# Sequence changes in a minibinder against a bleomycin resistance protein

The target was a bleomycin resistance protein from Alphaproteobacteria.

Target sequence: MMGREMAKPVIEDAVAIVPVRHITRTMDFYADVLGFERRSVSEDNSFAIAVHGPAAIHFVSCDDDEALGATANNISIYLWVREVDELFGSLKPKLDMLPEGRVRPPFDQPYGMWEFHVKDPDGCLLFFGENCTED

Starting binder sequence: LITLEEVKALARQLYELYAELPNFGGEERRARHSAFALWGMSLWKKAENDGFTPEEIQAIFQEIHDKVAAEVAQ

This is the structural model for those sequences.
Amino acid sequence: MMGREMAKPVIEDAVAIVPVRHITRTMDFYADVLGFERRSVSEDNSFAIAVHGPAAIHFVSCDDDEALGATANNISIYLWVREVDELFGSLKPKLDMLPEGRVRPPFDQPYGMWEFHVKDPDGCLLFFGENCTED
Amino acid sequence: LITLEEVKALARQLYELYAELPNFGGEERRARHSAFALWGMSLWKKAENDGFTPEEIQAIFQEIHDKVAAEVAQ
Repeated sequence: MMGREMAKPVIEDAVAIVPVRHITRTMDFYADVLGFERRSVSEDNSFAIAVHGPAAIHFVSCDDDEALGATANNISIYLWVREVDELFGSLKPKLDMLPEGRVRPPFDQPYGMWEFHVKDPDGCLLFFGENCTED
Repeated sequence: LITLEEVKALARQLYELYAELPNFGGEERRARHSAFALWGMSLWKKAENDGFTPEEIQAIFQEIHDKVAAEVAQ
């Protein structure tokens, strides 16, 4: 602080808006498989918000095959996690029910992260990562 | 479609910057580390979409990391 009492402006967060085929299917996956909370679902199922602690992901309903292909091909979300092993262990019973290729269990990424990966129903690849170079 | 040589080249750029991370501290180091993780995520996603298996991508990332780390140590 330069000795002033006034707060400086800051951008405190950024939130992705992710196109998905079926809002209900997406929210069921994030809530029931990944442990997110349903923050909001619009009455017409055109958008929804899933949260986990301070993290939020916004979803919009989309029936455009090109836009949905872009979700599968281009959109990934990096989720910063504390206690990756505990989180993975708690989710594992549900993750084990997913089709082959949907889950990569925790492993060392050479860029210094302990990570596991999950593909959601629309093919969005989620990275759950914890800094393993800390201490 | 991304080629093996392109994946290696992009991974090398990533890991060269990652190798500089210990020169920074505090918030700057955390911000830089976050950016490298996101860059790594984007390259991983592209490679997997273009036909590389997760096992191949992990091996490439590890090989390039180790090569760069050895060069920096010398």

All structures and outcomes reported here were predicted by a model, and none was measured experimentally.

## Tyr15→Phe

The modelled interface improved with Tyr15→Phe, in the binder's first helix. Both rings lay against target Pro110 and Tyr111, suggesting that this largely nonpolar patch had no need of the binder's hydroxyl. This candidate became the parent sequence, the design on which further changes were made.

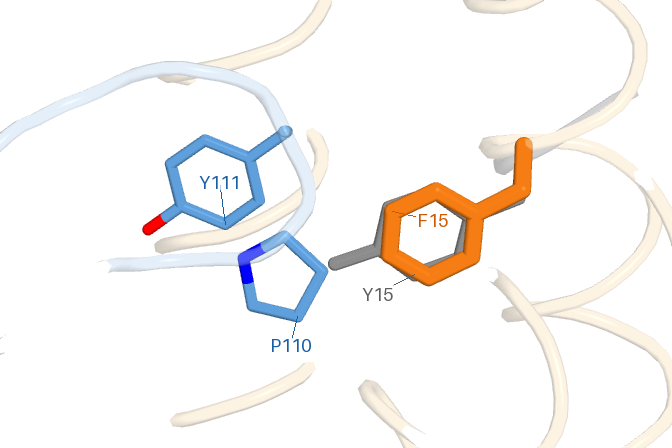
Tyr15→Phe beside target Pro110 and Tyr111, with the old side chain in gray, the new one in orange and target residues in blue. These views use one predicted model apiece and draw its polar contacts as dashes; the discussion ignores those that don't recur across predictions.

## Gln58→Arg

Gln58→Arg, in the third helix, sent computed binding sharply down. The glutamine had hydrogen-bonded to target Arg104 and rested on Phe107, whereas the candidate could not be placed reliably on the target. Repulsion between the arginines was a plausible cause, and Gln58 was kept.

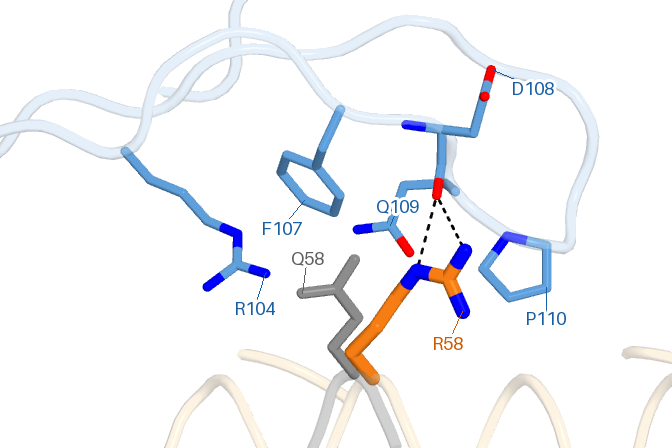
Gln58→Arg with target Arg104, Phe107 and Gln109.

## Trp44→Val

With Trp44→Val, in the second helix, the modelled interface deteriorated severely. The tryptophan had covered target Phe107, Gln109, His117 and Phe127, and no dependable binding geometry emerged without it. Valine was probably too small to span these strand residues, and the change was discarded.

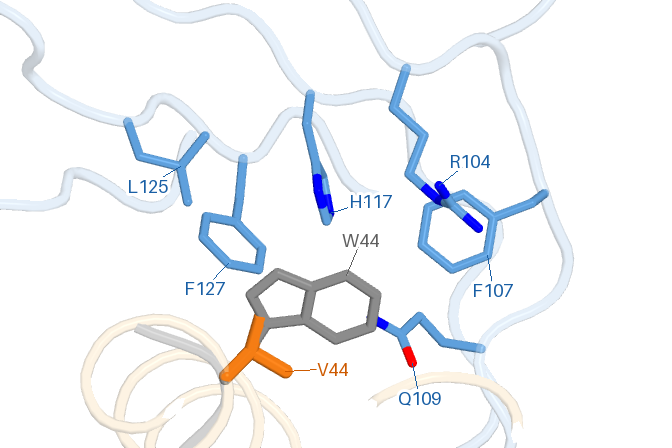
Trp44→Val, laid onto the parent's pose, with target Phe107, Gln109, His117 and Phe127.

## Lys45→Arg

Computed binding went up with Lys45→Arg, in the second helix. The lysine had hydrogen-bonded to the backbone of target Ala72 and lain against Asn73, Asn74 and Leu125. Arginine kept these contacts and added bonds to the target backbone at Asn73, Ile75 and Gly123. Its guanidinium group can donate hydrogen bonds across a broad edge, which likely suited this cluster of carbonyls. Arg45 was carried forward.

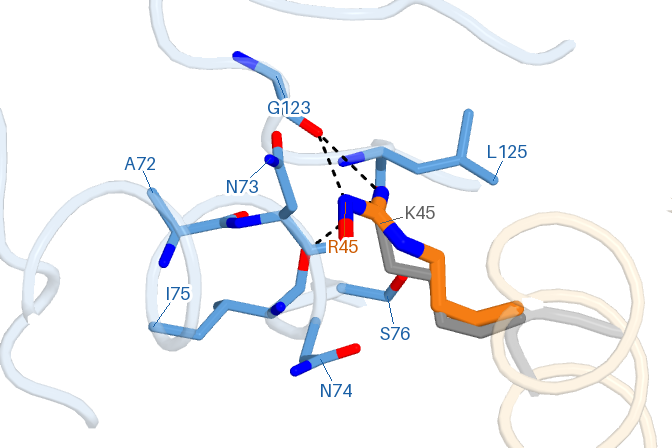
Lys45→Arg with target Ala72, Asn73, Ile75 and Gly123.

## Phe61→Tyr

Phe61→Tyr, in the third helix, left computed binding essentially unchanged. Either ring met target Pro110 and Tyr111, and the added hydroxyl found no new partner. The parent sequence retained Phe61.

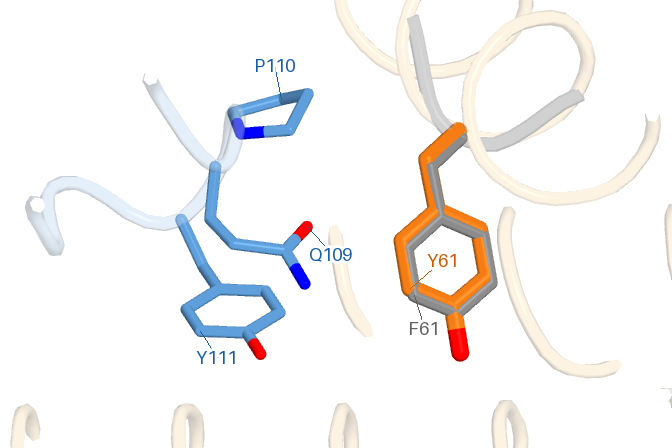
Phe61→Tyr beside target Gln109, Pro110 and Tyr111.

## Trp44→Thr

The candidate carrying Trp44→Thr showed a steep drop in computed binding. In the parent, tryptophan reached target Arg104, Phe107, Gln109, His117 and Phe127, but threonine reached only Phe127. The salt bridges from binder Glu48 to target Lys119 and from binder Glu55 to target Arg104 also disappeared. Together with the valine result, this suggested that the large ring anchored the surrounding interface. Trp44 stayed.

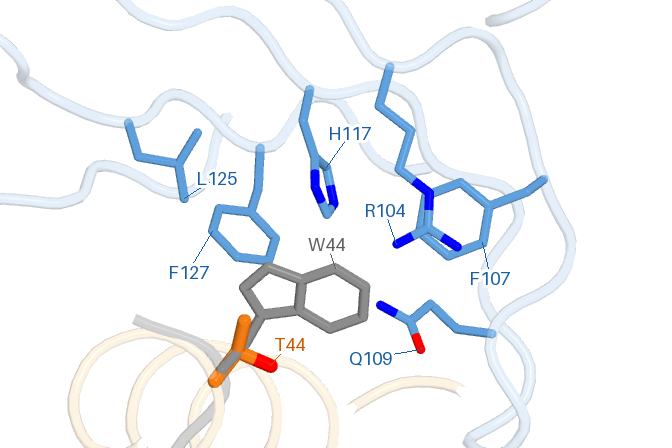
Trp44→Thr with target Arg104, Phe107, Gln109, His117 and Phe127.

## Arg29→His and Glu48→Arg

When Arg29→His and Glu48→Arg were combined in the second helix, the modelled interface deteriorated greatly. Binder Arg29 had made no consistent contact, while Glu48 had formed a salt bridge with target Lys119. The candidate's position on the target was uncertain. Placing a positive charge opposite that lysine was the likelier cause, although the changes were not separated. Neither was kept.

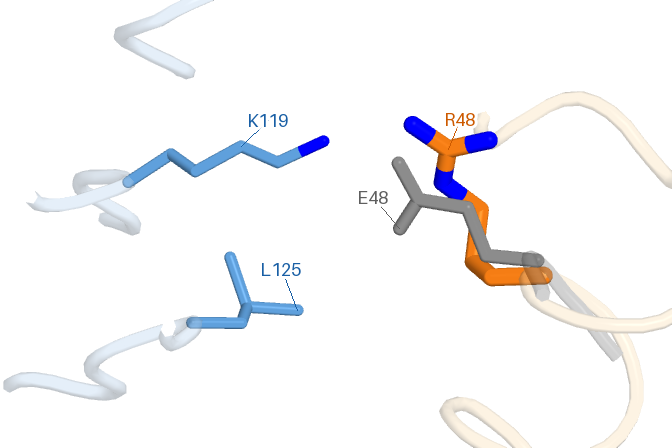
Glu48→Arg beside target Lys119 and Leu125.

## Tyr18→Ile

Computed binding held about level after Tyr18→Ile, in the first helix. Isoleucine preserved the contact with target Tyr111, so an aromatic ring appeared unnecessary here. Binder Ala37 lost contact with target Tyr78, and binder Arg45 lost its bond to the backbone of target Ile75, at no evident net cost. Tyr18 remained in the parent sequence.

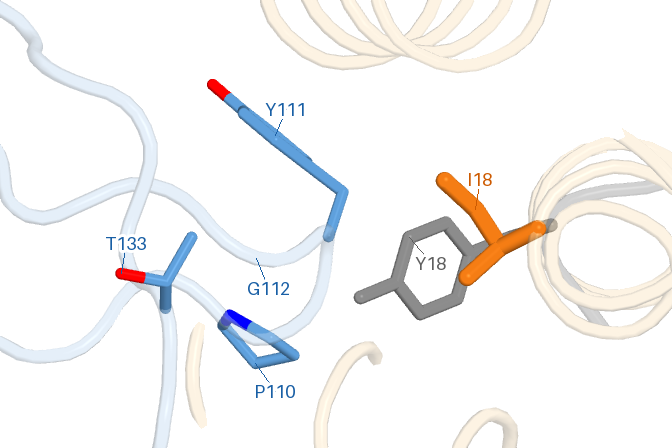
Tyr18→Ile with target Pro110, Tyr111, Gly112 and Thr133.

## Met41→Leu and Gln62→Met

Pairing Met41→Leu in the second helix with Gln62→Met in the third brought computed binding far down. Leucine still met target Ser76, Tyr78 and Phe127, though no longer Ile77, and binder residue 62 stayed against target Pro110. This small difference did not explain so large a decline, and neither change could be blamed individually. Both were dropped.

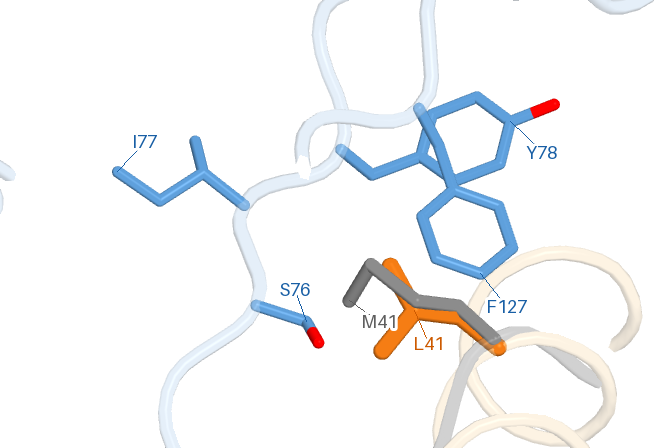
Met41→Leu with target Ser76, Ile77, Tyr78 and Phe127.

## Ser34→Arg

Ser34→Arg, in the second helix, improved the modelled interface. Target Trp80 was the partner both before and after. Arginine's long chain and flat, charged tip may have covered the indole ring better than serine did, although the contacts alone did not establish this. Arg34 entered the parent sequence.

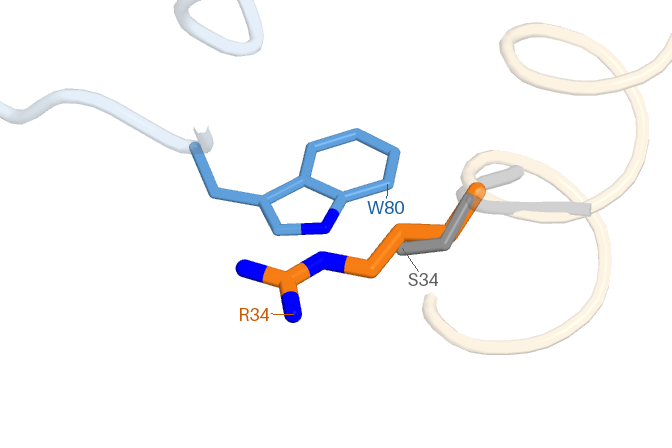
Ser34→Arg beside target Trp80.

## His33→Thr and Arg34→Met

Computed binding went down with the adjacent second-helix changes His33→Thr and Arg34→Met. The histidine had hydrogen-bonded to target Asn131 and to the backbone of Tyr111 and Gly112, whereas threonine only grazed the target. Methionine maintained the contact with target Trp80, and binder Tyr18 and Leu21 gained contact with target Thr133. The missing hydrogen bonds, the loss of arginine's charge, or both could have been responsible. The parent sequence was retained.

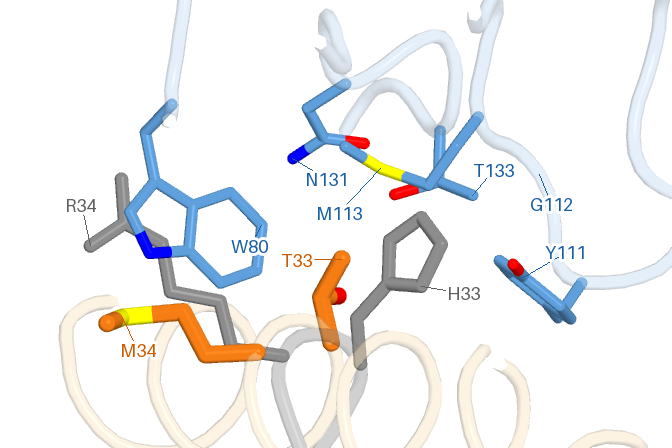
His33→Thr and Arg34→Met with target Trp80, Tyr111, Gly112 and Asn131.

## Ala37→Met

The modelled interface deteriorated markedly with Ala37→Met, in the second helix. Alanine had sat among target Tyr78, Trp80 and Tyr111, and methionine additionally reached Met113. However, binder His33 lost its bond to the backbone of target Gly112, and binder Met41 parted from target Ser76 and Ile77. The long side chain may have overfilled this aromatic pocket, and it was not adopted.

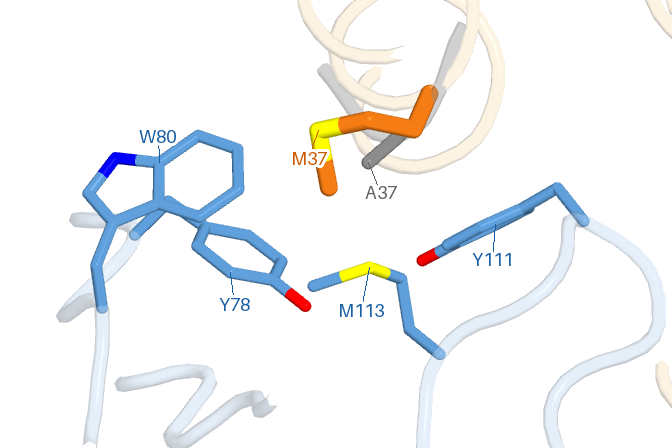
Ala37→Met among target Tyr78, Trp80, Tyr111 and Met113.

## Ala37→Val and Glu55→Asp

With Ala37→Val in the second helix and Glu55→Asp in the third, computed binding went up. Valine kept alanine's aromatic neighbours and added target Met113, while aspartate preserved the salt bridge to target Arg104. The gain came even though binder His33 lost its contacts with target Gly112 and Asn131. Compact valine may have filled the pocket without crowding it, but its contribution could not be separated from that of aspartate. Both changes were carried forward.

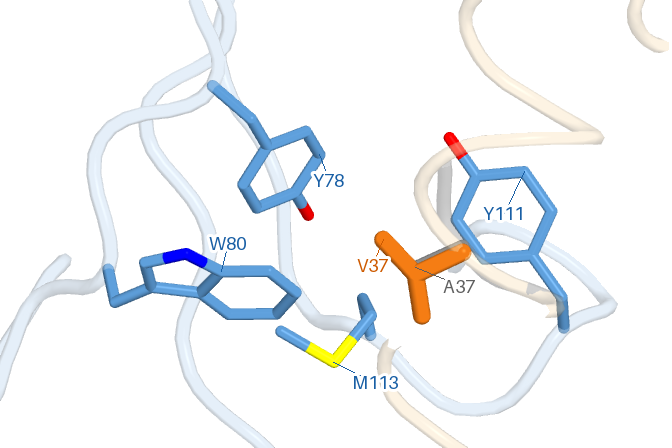
Ala37→Val among target Tyr78, Trp80, Tyr111 and Met113.

## Glu48→Lys

Glu48→Lys lowered computed binding. The salt bridge to target Lys119 gave way to a close approach of positive charges, presumably a repulsive one, in keeping with the earlier candidate bearing Arg48. New contacts from binder His33 to target Gly112 and from binder Gln58 to the backbone of target Asp108 did not compensate. Glu48 was kept.

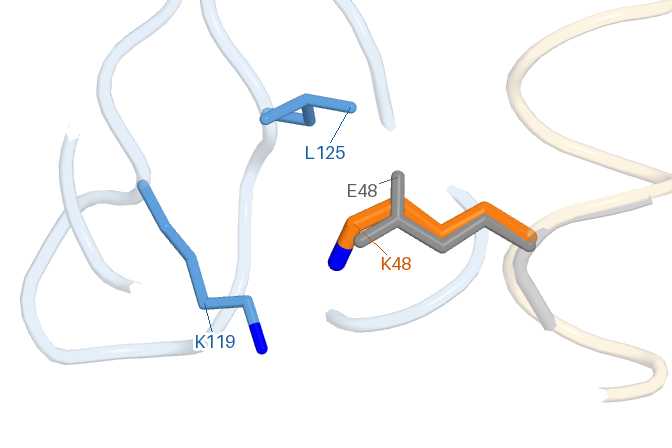
Glu48→Lys beside target Lys119 and Leu125.

## Met41→Ala

Met41→Ala made no appreciable difference to computed binding. Alanine still touched target Tyr78 and Phe127, but target Ser76 lost both its contact with this position and its hydrogen bond from binder Arg45. Methionine's length thus seemed dispensable, and the earlier decline with Leu41 and Met62 might have reflected leucine's branched shape or the change at position 62. The parent sequence kept Met41.

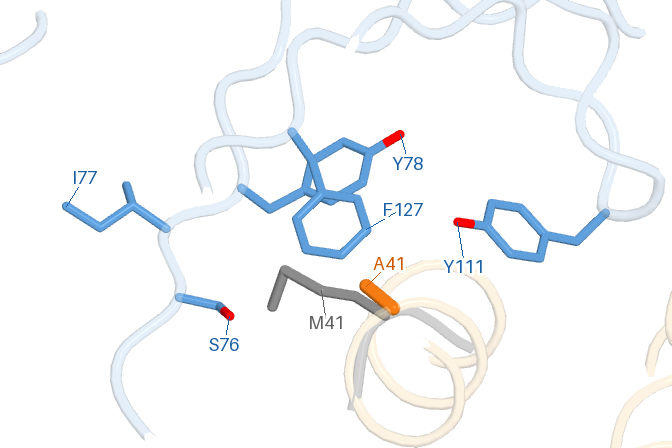
Met41→Ala with target Ser76, Tyr78 and Phe127.

## Asn49→Met

After Asn49→Met, in the second helix, the modelled interface deteriorated. Asparagine had hydrogen-bonded to target Asn74 and the backbone of Asn73, whereas methionine merely leaned on Asn74. Binder Arg45 also lost its packing against target Asn73 and its bond to Ile75, and came near the like charge of Lys119. This polar edge appeared to favor a hydrogen-bonding partner, and Asn49 stayed.

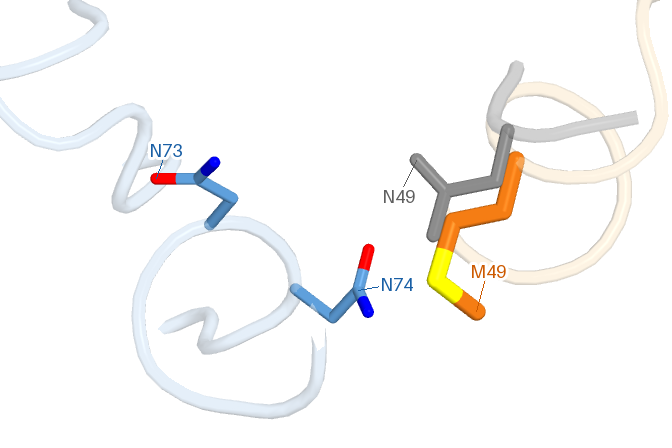
Asn49→Met beside target Asn73 and Asn74.

## The resulting design and the target's preferences

The best design combined Tyr15→Phe, Ser34→Arg, Ala37→Val, Lys45→Arg and Glu55→Asp. Its computed binding was far above that of the starting sequence, and its interface was predicted with confidence.

Final binder sequence: LITLEEVKALARQLFELYAELPNFGGEERRARHRAFVLWGMSLWRKAENDGFTPDEIQAIFQEIHDKVAAEVAQ

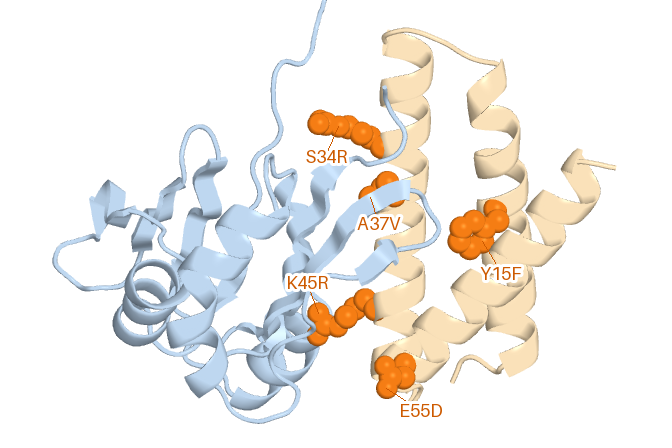
The whole final complex, with the target in pale blue, the binder in pale orange and side chains that differ from the start as orange spheres.

The predictions favored an interface carried mainly by the binder's second helix. It paired a large aromatic residue, Trp44, with the target surface around Phe107 and Phe127, and the hydrogen-bonding Arg45 and Asn49 with the region around target Asn73. A compact nonpolar residue suited binder position 37, and arginine at 34 suited target Trp80, with binder His33 alongside. From the flanking helices, binder Phe15 and Phe61 covered target Pro110 and Tyr111. The favored designs met target Lys119 with an acidic residue at 48, and target Arg104 with an acidic residue at 55 and neutral Gln58.

Binder Ile18, Ala41 and Tyr61 were each tolerated without predicted gain. The predictions disfavored small residues at binder position 44, positive charge at 48 or 58, and methionine at 37 or 49, as well as the combinations of Leu41 with Met62 and Thr33 with Met34.